Student: A tyrosine on one of the target's strands meets several of the nanobody's CDR2 side chains at once. What are we looking at?

Tutor: The target is a DUF3224 domain-containing protein from Nonomuraea, possibly just one domain of it. Every structure and outcome here is a computed prediction, with no laboratory measurement behind it.

Student: Here are the sequences, each numbered sequentially rather than by an antibody scheme.

Target: MVTLTKTFSGDLTGTSLVTMLIATTPVTESRSYVALERIEGTLDGRPGSFVVQHDATSDDGEQTLRIRVVADSGTGELRGLRGEMDIVIGPDGGHSYTFDYTL

Starting nanobody: QVQLVESGGGLVQAGGSLRLSCAASGSIDDFYLMGWYRQAPGKQREVVATSFLGVLSAYADSVKGRFTISRDNDKNTVDLQMNNLKPEDTADYYCRAIEYDDGGTEYDYWGQGTQVTVSS

Co-folded model of the target and the binder:
């Protein structure tokens, strides 16, 4: 079990706590992680908190990722939040996120 | 203190291939992020490829389909296979690794770099 803190800037601002479980295998490129990430901050000017779940797999290098809002985890102005995130490389080499959501 | 040492750079003709390796003094499984960055003369350093936990890879648009980041646990390296090289790929290439300690403090490590020159 691994825990880390993330800071967000842009349309989603705030911080999160990520708790993850990682599985490795004798095949180097076959690995997986699952995570719960609690995000506290502001999304498009709406304050609140929510939880996303990560499901990431590499099957001998063939990678999949799904990051979904845990239904009804939203608080404050984020109650009813649903959506999915994706990870992209930003121009400065940092990871950025796209977030396709409904409220 | 983690040390990162790059190798595999050199001179290659356009269309050729090179494989860069980044050897780490600690286990590569301890890093949340490892990546390759490059800096051409007179330009800012830019991302080339990253590997998150060895599970997810991401690539700059300019190298997608030509470059592959991978792990070699036997050698304890994170490698960059560079195919179909172009003169625009000429740069110093740097390895980066990020780890967190038990208290959540981030440590960001960089290698000294390896030079890649692609001639026409």
């Amino acid at each position: 079990m691994v825990t880390l803190t993330k800071t967000f800037s842009g349309d989603l601002t705030g911080t999160s706590l990520v708790t993850m479980l990682i599985a490795t295998t004798p095949v180097t490129e076959s690995r997986s992680y699952v995570a719960l990430e609690r995000i506290e901050g502001t999304l498009d000017g709406r304050p609140g908190s929510f939880v996303v779940q990560h499901d990431a797999t590499s099957d001998d290098g063939e990678q999949t990722l799904r990051i979904r809002v845990v239904a009804d985890s939203g608080t404050g102005e984020l109650r009813g939040l649903r959506g999915e995130m994706d990870i992209v490389i930003g121009p400065d080499g940092g990871h950025s996120y796209t977030f396709d959501y409904t409220l | 203190q983690v040390q990162l040492v790059e190798s595999g750079g050199g001179l290659v003709q356009a269309g050729g291939s090179l494989r860069l390796s980044c050897a780490a003094s600690g286990s590569i499984d301890d890093f949340y992020l490892m990546g390759w960055y490059r800096q051409a003369p007179g330009k800012q350093r830019e991302v080339v490829a990253t590997s998150f936990l060895g599970v997810l890879s991401a690539y700059a648009d300019s190298v997608k389909g030509r470059f592959t980041i991978s792990r070699d646990n036997d050698k304890n390296t994170v490698d960059l296979q560079m195919n179909n090289l172009k003169p625009e790929d000429t740069a110093d290439y740097y390895c980066r690794a990020i780890e967190y300690d038990d208290g959540g403090t981030e440590y960001d490590y960089w290698g000294q770099g390896t030079q890649v020159t692609v001639s026409s």

So the tyrosine is the target's Y33. Substitutions are always in the binder, and each variant is compared with the working design, the best so far. What about Y59A, in CDR2, where the tyrosine only grazes target I89?

Tutor: It ranks worse, and the model cannot place the binder reliably. So faint a contact hardly explains that; perhaps the ring supports the nanobody's own structure.

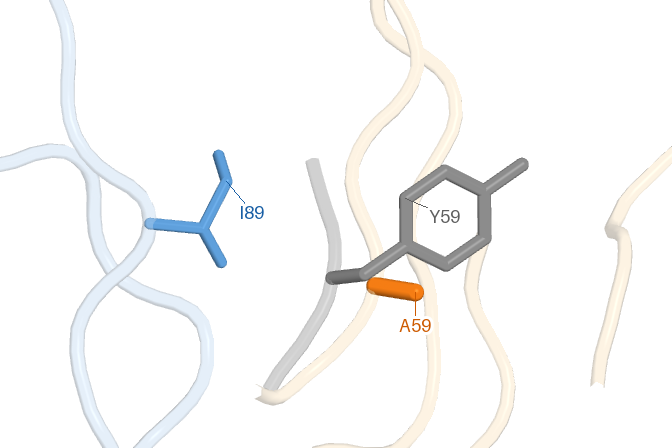
Y59A beside target I89, with the old side chain gray, the new one orange and target residues blue. Here and below, any dashes link polar atoms that lie close in one sampled model; the discussion ignores those that don't recur across predictions.

Student: In CDR2, S57 hydrogen-bonds to target Q63, including through the backbone. What does S57F do?

Tutor: It ranks far worse, leaving no dependable pose. A bulky ring without a hydroxyl probably suits this polar spot poorly.

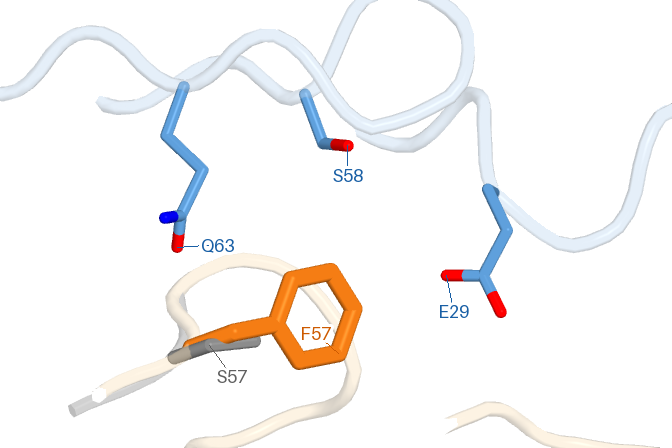
S57F with target E29, S58 and Q63.

Student: And V55I/A58F, both in CDR2? V55 lies against target R31, S32, Y33, A56 and T57, with a backbone bond to Q63, while A58 touches I89.

Tutor: That ranks better and becomes the working design. I55 keeps the valine's contacts, and F58 extends to target I87 and H95 as well as I89. Fuller coverage of this hydrophobic patch is a plausible reason, though neither substitution is tested alone.

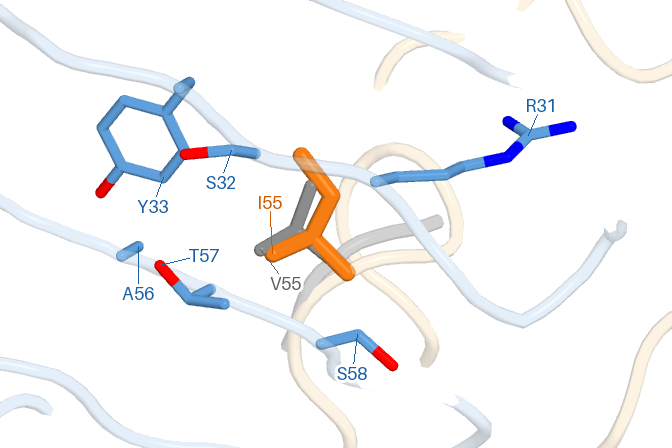
V55I with target R31, S32, Y33, A56, T57 and S58.

Student: Next is L56F/Y100W. L56 in CDR2 rests on target A56 and L65, and Y100 in CDR3 on target L4.

Tutor: Predicted binding weakens sharply, and no trustworthy pose emerges. Either larger side chain might crowd its site.

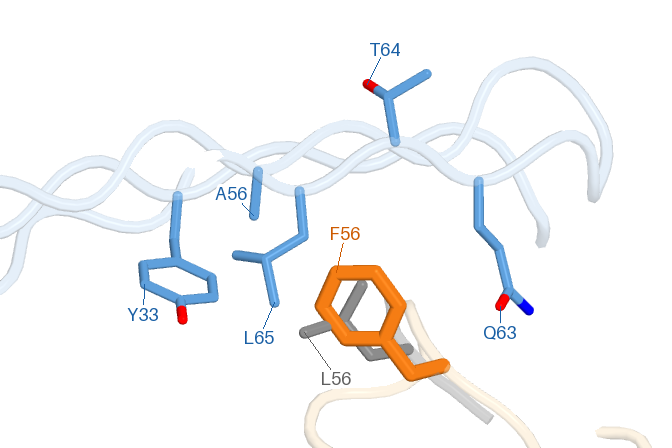
L56F with target Y33, A56, Q63, T64 and L65.

Student: How about L33E, in CDR1? The leucine just brushes target H95.

Tutor: This is predicted to strengthen binding, so it joins the working design. E33 hydrogen-bonds to H95, while binder T50 loses its bond there. Framework V47 also gains a backbone bond to target P91, and L56 regains contact with target Y33. A carboxylate likely complements the histidine better than leucine can.

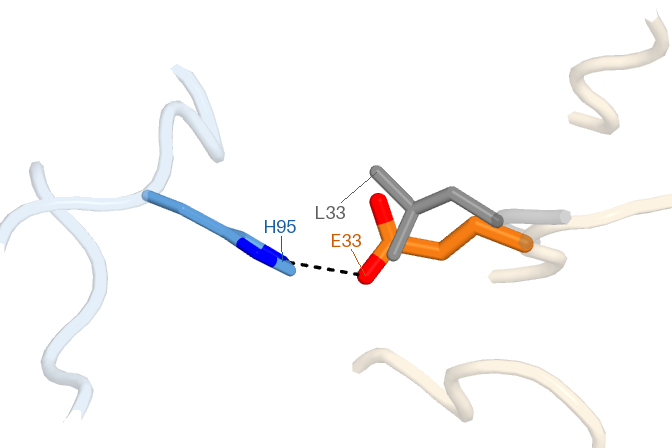
L33E beside target H95.

Student: Then I55F/S57E? I55 sits against target R31 to Y33, A56 and T57, and S57 has its backbone bond to Q63.

Tutor: The pair ranks far worse. Those contacts survive and F55 adds target S58, although binder F52 loses target M20. The contacts say little about so large a drop; extra bulk or charge may be responsible.

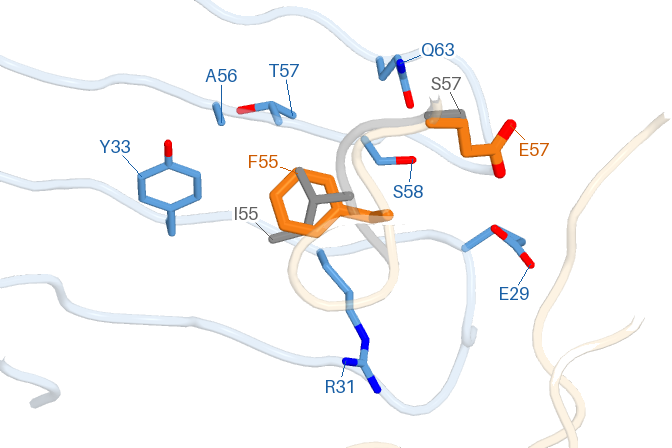
I55F/S57E with target E29, R31, Y33, A56, T57, S58 and Q63.

Student: What of G54V/S57I? G54, in CDR2, skims target R31 and S58, and S57 bonds to Q63.

Tutor: It ranks worse. The pose shifts, bringing V54 onto target M20 and I22, while I57 keeps the backbone bond. Binder F52 trades M20 and Y33 for I87, and D30 replaces D29 in a salt bridge to target R31. The loop may not accommodate these branched residues in its original position.

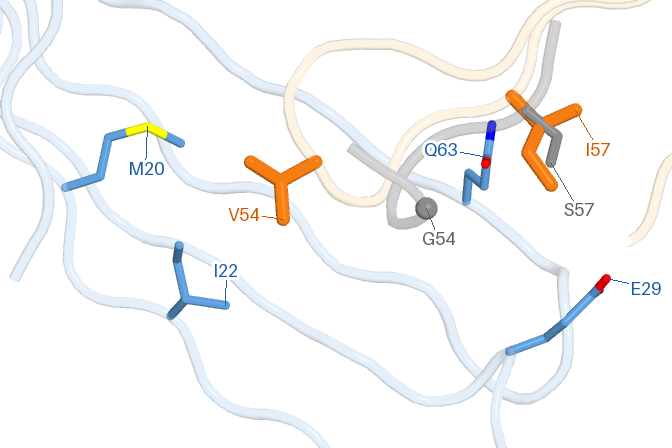
G54V/S57I with target M20, I22, E29 and Q63, the old binder laid onto the new pose.

Student: D29L/F58M changes that CDR1 aspartate, which pairs with target R31, and the ring on I87 and I89.

Tutor: Binding is predicted to weaken. L29 only grazes target T28 and R31, whereas M58 still reaches I87 and I89, plus H95. Losing the charge pair is a likely cost, but the methionine could contribute.

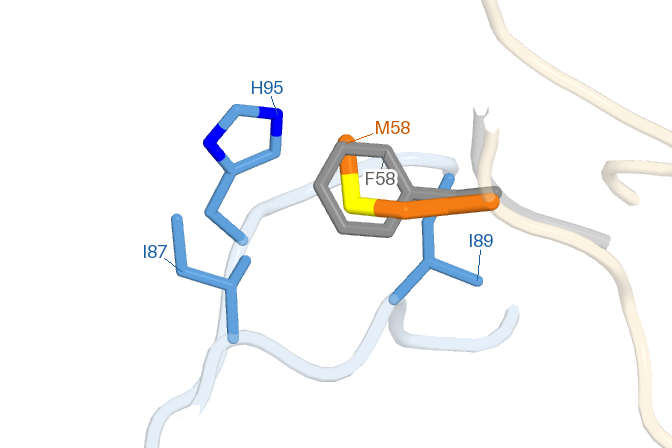
F58M with target I87, I89 and H95.

Student: And L53W/G54E? L53, in CDR2, nestles against target M20, I22 and Y33 with a backbone bond to R31; G54 is near R31 and S58.

Tutor: That ranks far worse. W53 retains I22 and the backbone bond but loses M20 and Y33. E54 meets target T28, E29 and R31, putting like charges close together at E29. Poorer packing and repulsion could both matter.

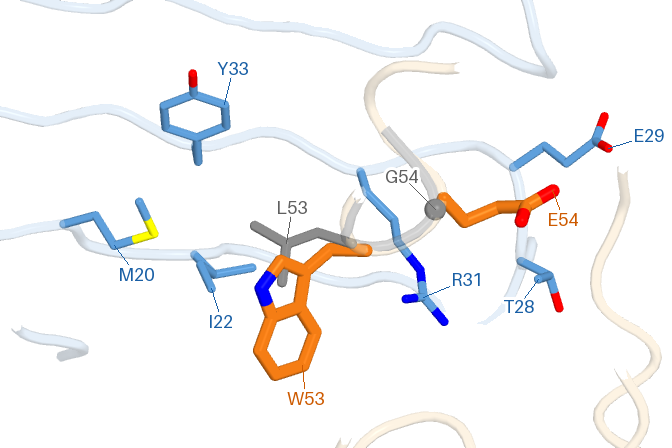
L53W/G54E with target M20, I22, T28, E29, R31 and Y33.

Student: What happens with L56G/Y59E? L56 contacts target Y33, A56 and L65, and Y59 is at the edge of I89.

Tutor: The ranking is much worse, and the binder's placement becomes uncertain. Glycine presumably leaves a hydrophobic gap, and removing Y59 was unfavorable on its own earlier.

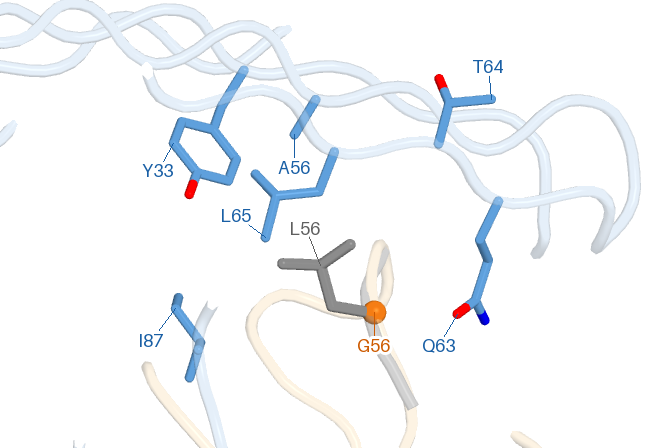
L56G with target Y33, A56, Q63, T64, L65 and I87.

Student: Consider F52E/L53F. In CDR2, F52 covers target M20, Y33 and H95, next to L53 on M20, I22 and Y33.

Tutor: It is predicted to weaken binding. E52 hydrogen-bonds to H95, but binder E33 loses its own bond there, and position 52 leaves M20 and Y33. F53 keeps the leucine's packing without the backbone bond to R31. The design seems to give up hydrophobic contact merely to swap histidine partners.

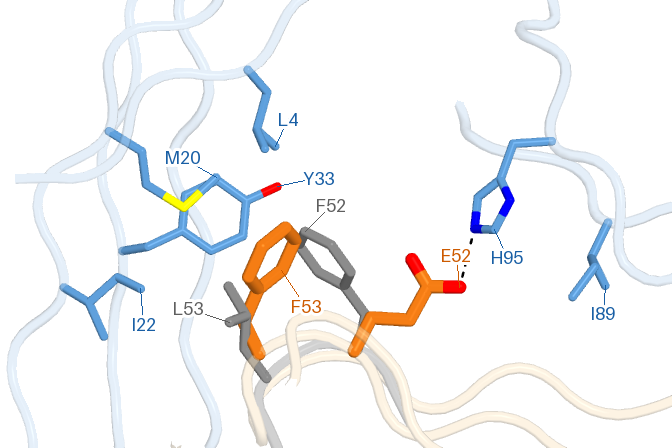
F52E/L53F with target L4, M20, I22, Y33, I89 and H95.

Student: How does S57A/F58N fare? The serine has its backbone bond to target Q63, and the ring lies on I87 and I89.

Tutor: It ranks worse. A57 preserves the bond, but N58 reaches only I89. A smaller, polar side chain is probably a poor match for isoleucines, though the alanine may share responsibility.

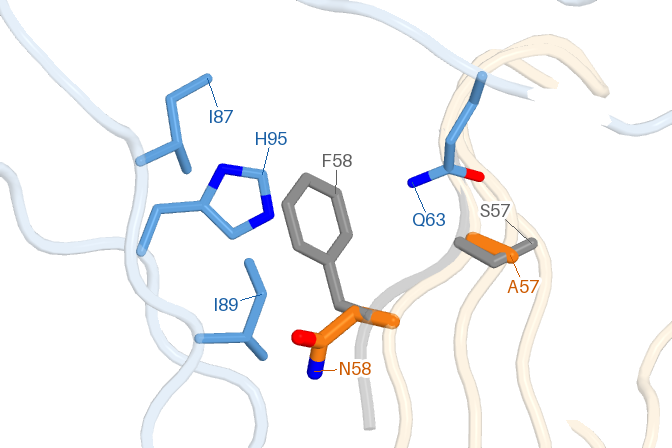
S57A/F58N with target Q63, I87, I89 and H95.

Student: Now Y32I/I55V. Y32, in CDR1, currently touches target V2, and I55 lies along R31 to Y33, A56 and T57.

Tutor: This variant ranks better and is carried forward. I32 settles against target L4 and M20. The restored V55 keeps its packing, and the backbone bond to Q63, which had lapsed, returns. Either the aliphatic fit at 32 or the smaller residue at 55 could explain the gain.

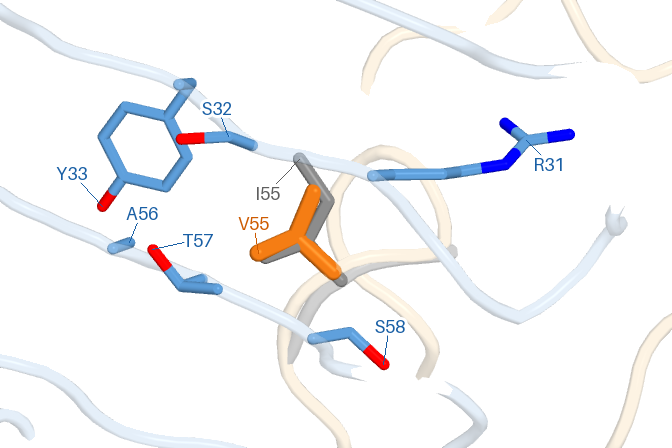
I55V with target R31, S32, Y33, A56, T57 and S58.

Student: What about D29F/Y59K? D29 forms the salt bridge to target R31, and Y59 lightly touches I89.

Tutor: Predicted binding is weaker. F29 leans against R31 without the charge pairing, and K59 stays marginal. Binder V47 loses target I89, and V55 its bond to Q63. The missing salt bridge and the missing tyrosine are both suspects.

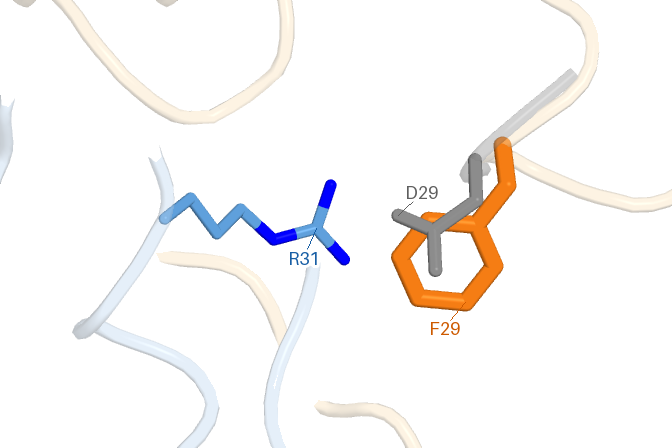
D29F beside target R31.

Student: And G54D alone, where the glycine hardly meets target R31 and S58?

Tutor: It ranks far worse, even though D54 forms a salt bridge with R31. The contacts don't explain that. Glycine may allow a backbone shape or tight fit that other residues cannot, which would also suit the valine and glutamate results.

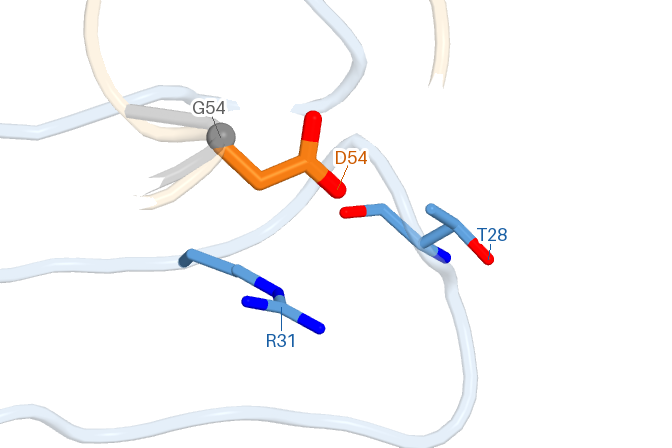
G54D with target T28 and R31.

Student: Next, S57N/R96K. S57 now bonds to target Q63 through both backbone and side chain, and R96 in CDR3 grazes D92.

Tutor: The result ranks worse. N57 keeps the backbone bond and touches Q63, but the other hydrogen bond disappears. K96 has no lasting target contact, and binder I32 slips from target L4 to V2. Serine may fit Q63 best, though the effects aren't separated.

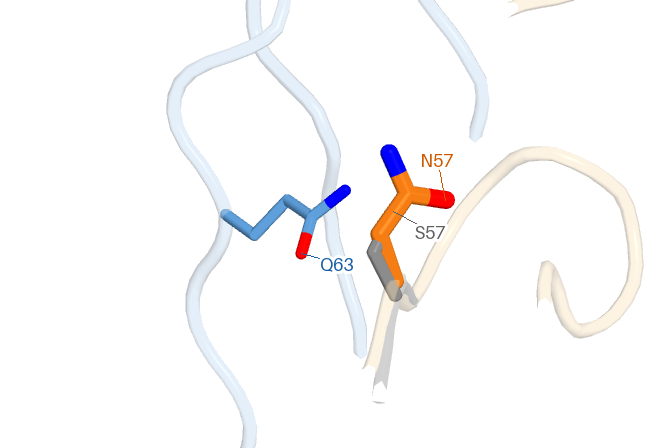
S57N beside target Q63.

Student: Where does F52M/R96I land? F52 spans target M20, Y33 and H95, and R96 is just within reach of D92.

Tutor: It ranks worse than the working design. M52 holds only Y33, I96 makes no consistent contact, and I32 again trades L4 for V2. A broad ring probably spans this surface better, but losing the arginine may also count.

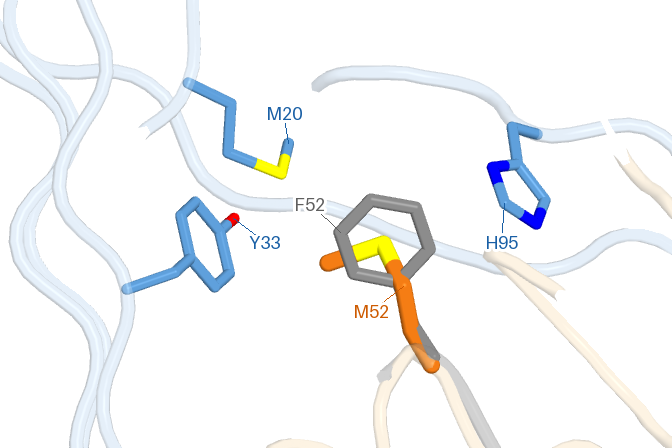
F52M with target M20, Y33 and H95.

Student: And G54S/F58W, changing the glycine near target R31 and S58 and the ring on I87 and I89?

Tutor: It is predicted to weaken binding. S54 touches R31, while W58, despite its size, keeps only I89. Binder V47 loses target I89, F52 loses H95, and V55 its bond to Q63. Added bulk at either position may unseat the neighbors.

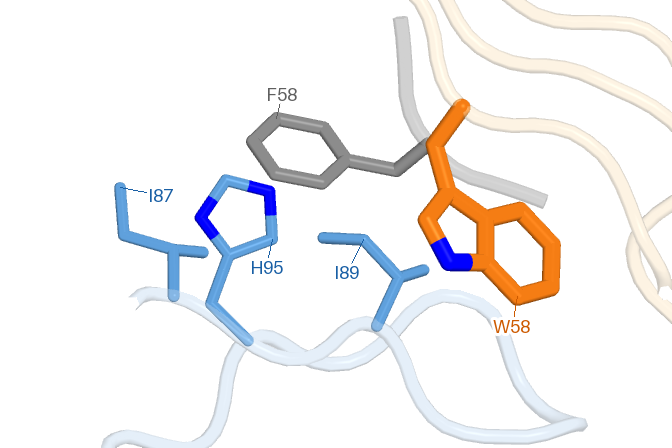
G54S/F58W's substitution F58W with target I87, I89 and H95.

Student: What about L56F/R96K? L56 is seated on target Y33, A56 and L65, with R96 skirting D92.

Tutor: This ranks far worse. F56 lies along target Q63, T64 and L65, away from Y33 and A56, and K96 has no stable partner. The binder's I32 loses L4, F52 loses H95, and V55 its backbone bond. Both variants containing L56F drop steeply, suggesting the ring fits badly, though it is never isolated.

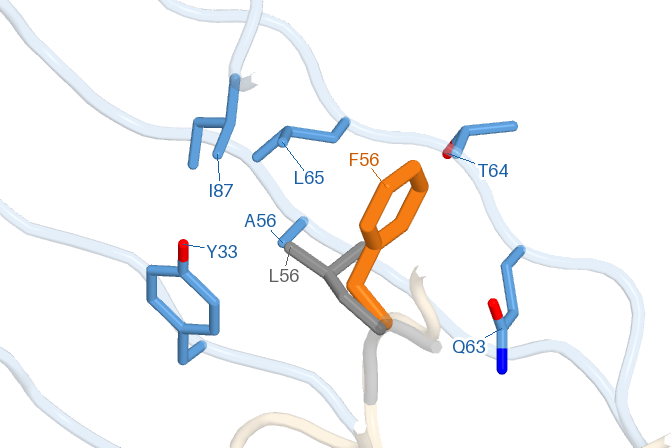
L56F with target Y33, A56, Q63, T64, L65 and I87.

Student: Which design is best overall?

Tutor: The one carrying Y32I/L33E/A58F, with position 55 back to valine. It ranks far better than the start, and its interface is predicted with confidence.

Final nanobody: QVQLVESGGGLVQAGGSLRLSCAASGSIDDFIEMGWYRQAPGKQREVVATSFLGVLSFYADSVKGRFTISRDNDKNTVDLQMNNLKPEDTADYYCRAIEYDDGGTEYDYWGQGTQVTVSS

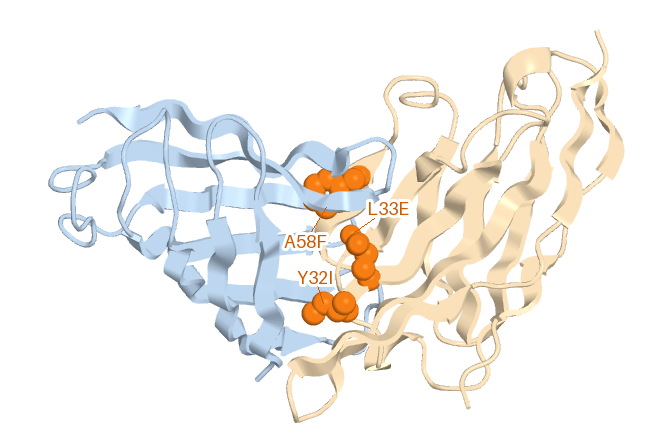
The final complex, with the target pale blue, the binder pale orange and side chains differing from the start as orange spheres.

Student: So what does this target want from a binder?

Tutor: The predictions favor a closely fitted, hydrophobic CDR2. Binder F52, L53, V55 and L56 surround target Y33 and between them cover M20, I22, A56 and L65. Phenylalanine at binder position 58 suits target I87 and I89, with framework V47 also on I89. Aliphatic I32 and aromatic Y100 meet target L4.

Around that core, they favor specific polar partners: an acid at binder position 29 for target R31, glutamate at 33 for H95, and serine at 57 for Q63, along with backbone bonds to R31, Q63 and P91.

They disfavor replacing binder G54 or Y59, even though both scarcely touch the target, and give no reason to change R96. Larger rings at 53, 55, 56 and 57, tryptophan at 58, and smaller residues at 52, 56 or 58 all appear in variants that rank worse, although mostly paired with another substitution. A new contact, even a salt bridge, is not enough: the favored designs add contacts while keeping the core seated.